User: The target is a bacterial cyclic nucleotide-binding domain-containing protein: MLLTVERVAHLRHVSLFSATPDRVLAGVASVLDEVEFLPGEVLIRVGDIEDWLFVIVNGNVDVVRPDRRVELGPGSVVGELAVLDPRPRSATVTALTPVLAFRLSKPAFDEAVRTRPEVALGVIAELVGRLRENHQGSPG

The starting binder is a nanobody: EVQLQASGGGLVQAGGSLRLSCAASRSISSFYFMGWYRQAPGKQRELVASIFDNGVIYYPDSVKGRFAISRDNAENTVYLQMNSLKPEDTAVYYCNTPDRGGENFWGQGTQVTVSS

How does it sit on the target?

Advisor: Binder F33, L47 and Y58 gather around target P39, with F33 also reaching target G40 and Y58 target P98. Binder F52 lies against target T94 and L96. Binder Y32 hydrogen-bonds to target D62, and binder D53 forms a salt bridge with target R69. Numbering is sequential along each chain, not an antibody scheme. All structures and outcomes here are computed, not measured.

User: What does S50->T/Y58->L/R100->Y do in the first round?

Advisor: Y58 in CDR2 rests against target P39 and P98, while S50 only brushes target P39 and R100 grazes target R45. Predicted binding is much weaker, with no reliable pose, so the start remains the reference, our best design so far. Aromatic rings stack well against proline, and leucine may lose that fit, though the edits cannot be separated.

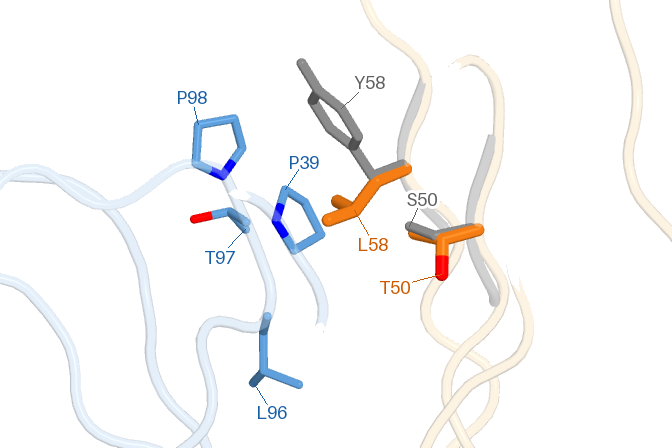
Y58->L/S50->T is overlaid on the reference pose near target P39 and P98, with old side chains gray, new ones orange and target residues blue. In every panel, a dashed line is a polar contact in that particular model; the discussion ignores those that don't recur across predictions.

User: What about F33->Y/P98->Q/R100->H?

Advisor: F33 in CDR1 covers target P39 and G40. In CDR3, the binder's own P98 skims target G40, and R100 skims target R45. The variant has far weaker predicted binding and cannot be placed with confidence. Tyrosine's added hydroxyl might crowd the target loop, but either CDR3 edit could contribute.

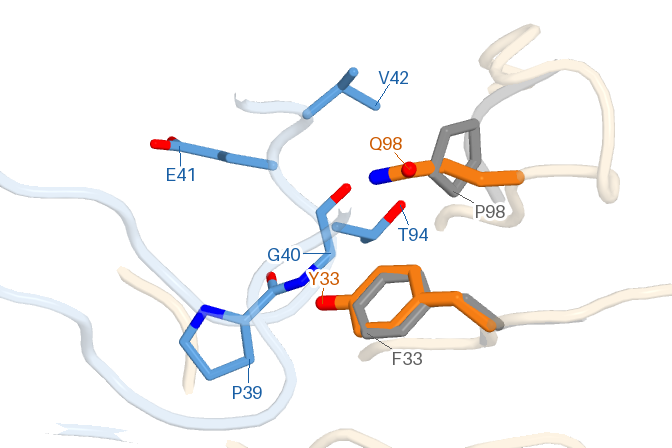
F33->Y/P98->Q is overlaid on the reference pose beside target P39 and G40.

User: And F33->N/F52->V?

Advisor: F33 meets target P39 and G40, and F52 in CDR2 meets target T94 and L96. Predicted binding becomes much weaker, and no dependable pose emerges. Both replacements are smaller and asparagine is polar, so the pair probably gives up nonpolar surface that fits this patch.

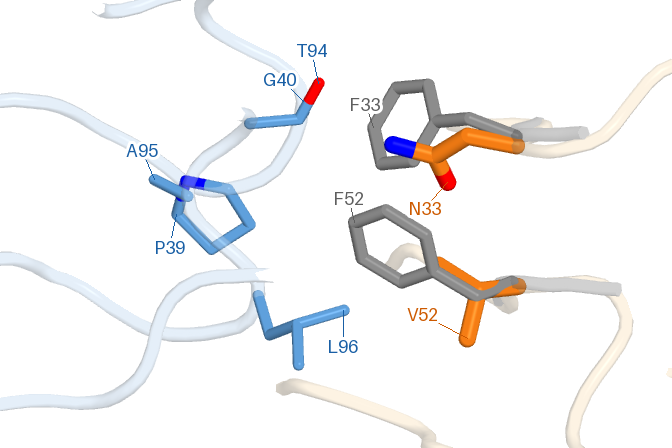
F33->N/F52->V appears on the reference pose with target P39, G40, T94 and L96.

User: How does F33->Q/R100->A fare?

Advisor: F33 sits over target P39 and G40, whereas R100 hardly reaches target R45. The result is much weaker predicted binding, with the placement uncertain. A flexible, polar glutamine is plausibly a poor substitute for a flat ring, although the alanine's effect is not isolated.

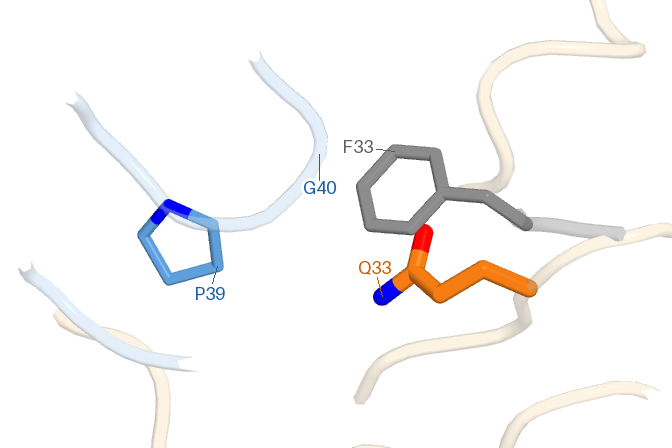
F33->Q is shown beside target P39 and G40.

User: What happens with Y32->Q/S50->V/N54->S?

Advisor: Y32 in CDR1 hydrogen-bonds to target D62 and leans on target R69 and T94. S50 and N54 lightly touch target P39 and R69, respectively. Predicted binding is far weaker, without a trustworthy pose. Glutamine can hydrogen-bond but lacks tyrosine's broad face, which may be part of the cost.

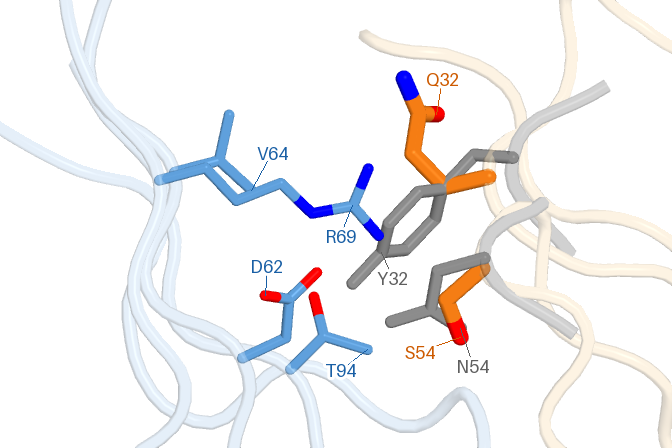
Y32->Q/N54->S is laid onto the reference pose near target D62, R69 and T94.

User: What comes of S50->R/R100->H?

Advisor: Both old residues make only glancing contact, S50 with target P39 and R100 with target R45. Predicted binding is much weaker, and the binder finds no convincing position. Those faint contacts explain little, though a long arginine might not fit among the residues surrounding target P39.

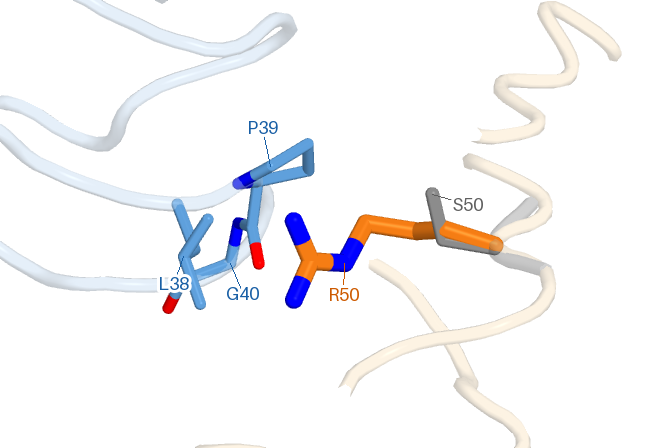
S50->R appears on the reference pose beside target L38, P39 and G40.

User: How about P98->K/N104->S?

Advisor: Binder P98 just grazes target G40, and N104 has no lasting target contact. Predicted binding is much stronger, and this variant becomes the reference.

K98 now settles against target G40. Nearby, binder R100 gains contact with target V64, although it also approaches the like-charged target R69, and the backbone of binder G101 hydrogen-bonds to target R45. Proline restricts the backbone, so replacing it may let CDR3 lie closer to the target. That is an inference, since S104 arrives alongside it and the earlier variant containing Q98 also lacks the proline yet fares poorly.

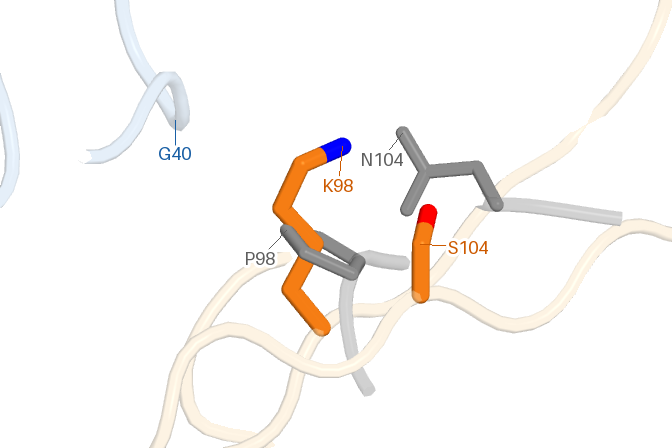
P98->K/N104->S is shown with target G40.

User: From that reference, what does V56->I/R100->V/G101->D do?

Advisor: V56 scarcely reaches target L96. R100 lies against target V64 near target R69, and G101 bonds through its backbone to target R45. Predicted binding is stronger, so all three edits carry forward into the new reference.

The larger I56 makes fuller contact with target L96. V100 keeps the contact with target V64 without putting a positive charge beside target R69, and D101 retains the backbone bond. Better nonpolar contact and less repulsion are both plausible reasons. Despite its charge, D101 shows no salt bridge to target R45.

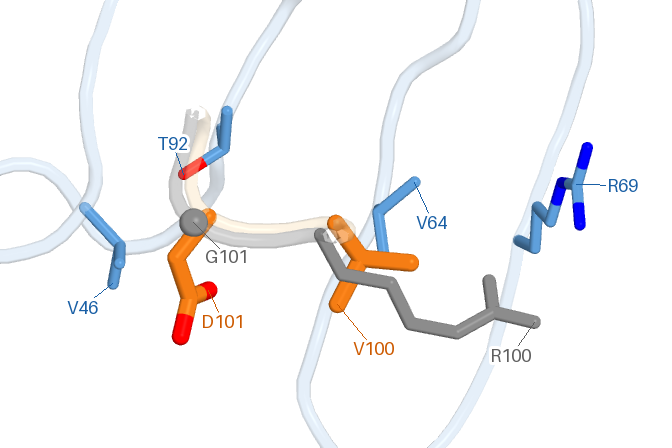
R100->V/G101->D is shown among target V46, V64, R69 and T92.

User: And D101->V/S104->N?

Advisor: D101 uses its backbone to bond to target R45, while S104 makes no persistent contact. Predicted binding is essentially unchanged, and the reference keeps D101 and S104. V101 preserves the bond and adds contact with target V46, and N104 stays unengaged. This suggests that the backbone matters more than the charge at binder position 101, and hints that K98 accounts for more of the earlier gain than S104.

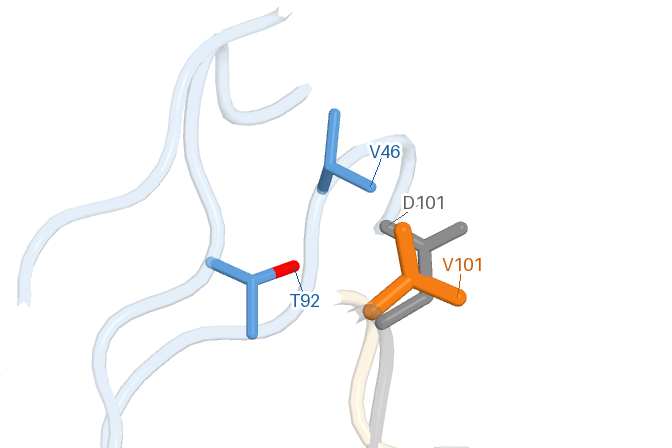
D101->V is shown next to target V46 and T92.

User: What follows from F33->P/Y58->P/G102->L?

Advisor: F33 and Y58 flank target P39, and the backbone of G102 hydrogen-bonds to target R45. This round gives much weaker predicted binding and no credible pose. The prolines remove aromatic surface and may distort the backbone, while leucine may disfavor a turn that glycine allows.

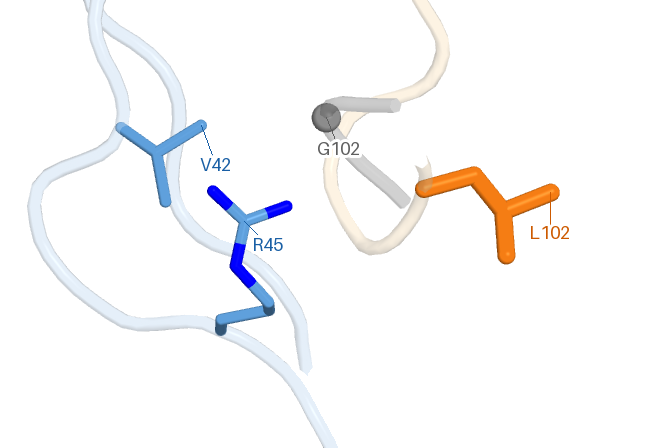
G102->L is overlaid on the reference pose near target V42 and R45.

User: What is the effect of F52->A/D53->V?

Advisor: In the reference, F52 contacts target P39, T94 and L96, and D53 pairs with target R69. Predicted binding is far weaker, and the binder adopts a different pose. A52 merely brushes target P39 and G40, and V53 has no stable partner. Losing the ring and the salt bridge together probably leaves CDR2 poorly anchored.

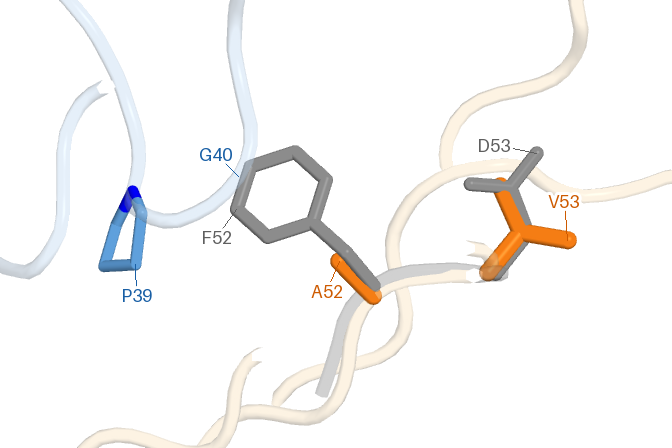
F52->A/D53->V is shown near target P39 and G40, with the reference binder laid onto the variant's pose.

User: What about Y32->R/D101->N?

Advisor: Y32 lies against target D62, R69 and T94, hydrogen-bonding to the aspartate, and D101 has its backbone bond to target R45. Predicted binding comes out much weaker.

R32 forms a salt bridge with target D62 and touches target V64 and R69, but loses target T94 and brings a positive charge close to target R69. N101 makes backbone bonds to target R45 and T92 and touches target V46, while binder V100 loses target V64. Repulsion and lost packing may outweigh the new bonds, so a salt bridge must be judged together with its neighbors.

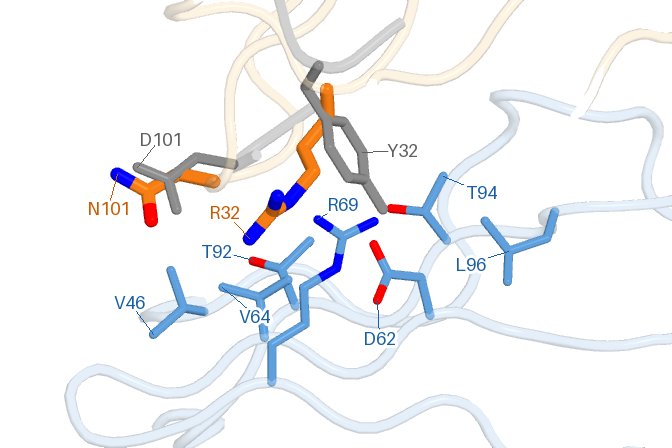
Y32->R/D101->N is shown with target V46, D62, V64, R69 and T92.

User: How does Y32->N/F33->V/I56->T turn out?

Advisor: Y32 spans target D62, R69 and T94, F33 covers target P39 and G40, and I56 meets target L96. Much weaker binding is predicted, with the pose unresolved. Each side chain shrinks, so the combination likely leaves gaps across the interface.

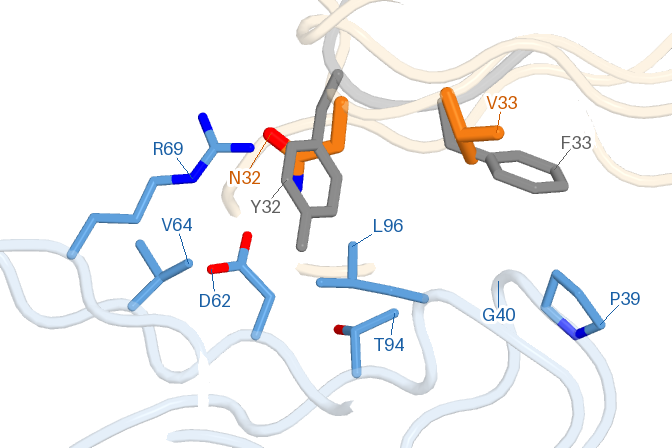
Y32->N/F33->V appears on the reference pose with target P39, G40, D62 and R69.

User: And Y58->D/D101->S?

Advisor: Y58 rests on target P39 and P98, and the D101 backbone bonds to target R45. Predicted binding is much weaker, and the binder sits differently. D58 now touches target T4 and hydrogen-bonds to its side chain and backbone, while S101 has no consistent contact. A small, charged aspartate probably suits the proline patch poorly, although the serine may contribute too.

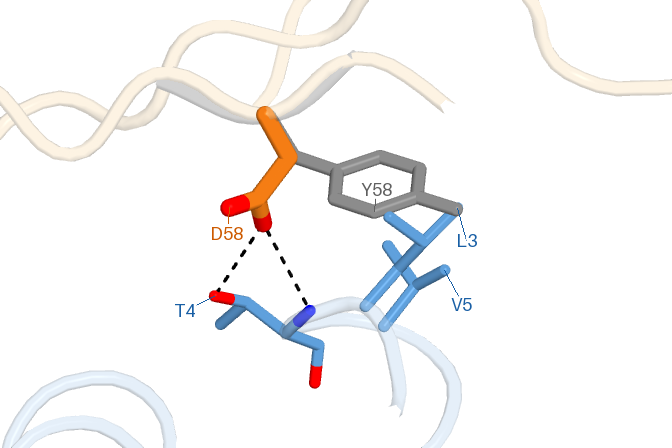
Y58->D is shown near target L3, T4 and V5, with the reference binder laid onto the variant's pose.

User: What does F33->L/S50->G give?

Advisor: F33 lies across target P39 and G40, and S50 skims the same proline. Predicted binding is far weaker, and no placement is reliable. Leucine is still nonpolar, so the ring's shape may matter beyond hydrophobicity, but glycine could also loosen the start of CDR2.

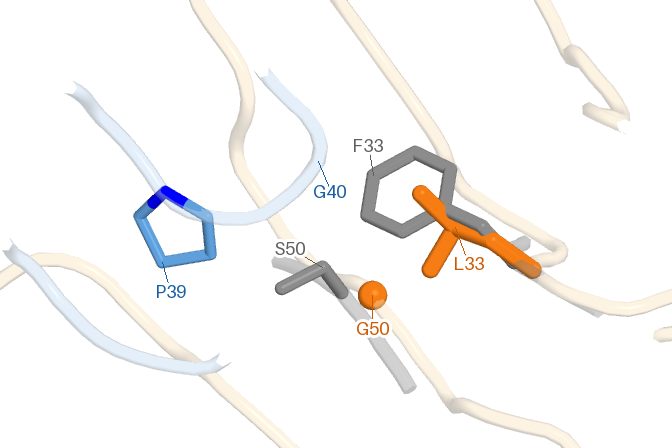
F33->L/S50->G is shown beside target P39 and G40.

User: What happens with Y32->F/S50->Y/D101->N?

Advisor: Y32 hydrogen-bonds to target D62, S50 grazes target P39, and the D101 backbone bonds to target R45. The outcome is much weaker predicted binding, with no well-defined pose. Phenylalanine lacks the hydroxyl for bonding to target D62, and a bulky Y50 may crowd the interface, but the cause cannot be singled out.

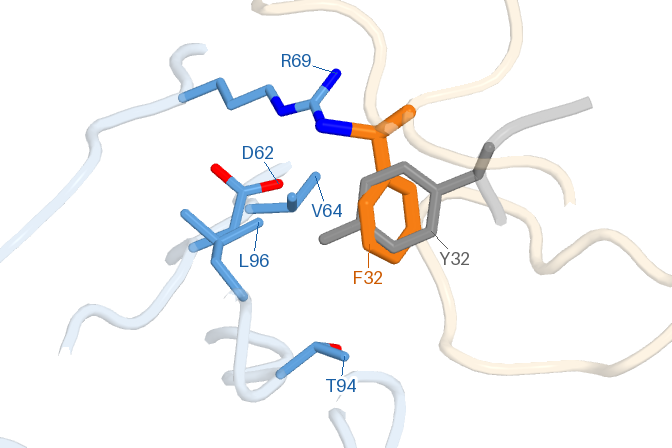
Y32->F is shown among target D62, V64, R69 and T94.

User: Which design is best overall, and what does this target want?

Advisor: The best is the round eight design, carrying V56->I/P98->K/R100->V/G101->D/N104->S. Its predicted binding is much stronger than the start's, and its interface is modelled with confidence.

Its sequence is: EVQLQASGGGLVQAGGSLRLSCAASRSISSFYFMGWYRQAPGKQRELVASIFDNGIIYYPDSVKGRFAISRDNAENTVYLQMNSLKPEDTAVYYCNTKDVDGESFWGQGTQVTVSS

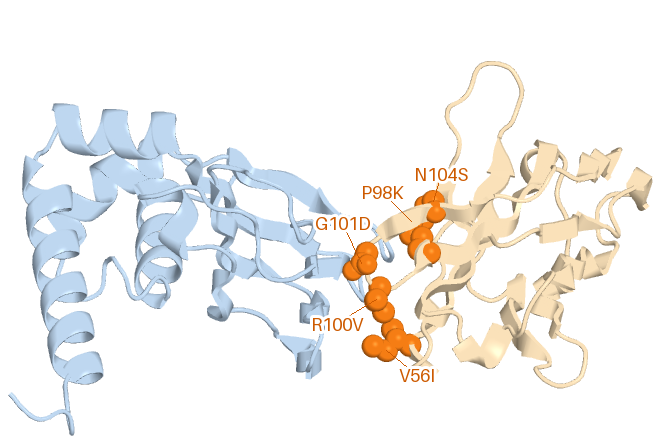
The whole final complex shows the target in pale blue and the binder in pale orange, with side chains that differ from the start as orange spheres.

The predictions favor aromatic binder residues F33, F52 and Y58 around target P39, supported by binder L47, with nonpolar I56 against target L96. On the polar side, they favor Y32 bonding to target D62, acidic D53 pairing with target R69, and N54 bonding to target E71. In CDR3, they favor K98 against target G40, an uncharged V100 against target V64, and a backbone at binder positions 101 and 102 that reaches target R45.

They disfavor combinations that replace the interface aromatics, alter the small binder S50 or put positive charge near target R69. Because every round combines edits, these preferences are better supported as a pattern than as rules for single residues.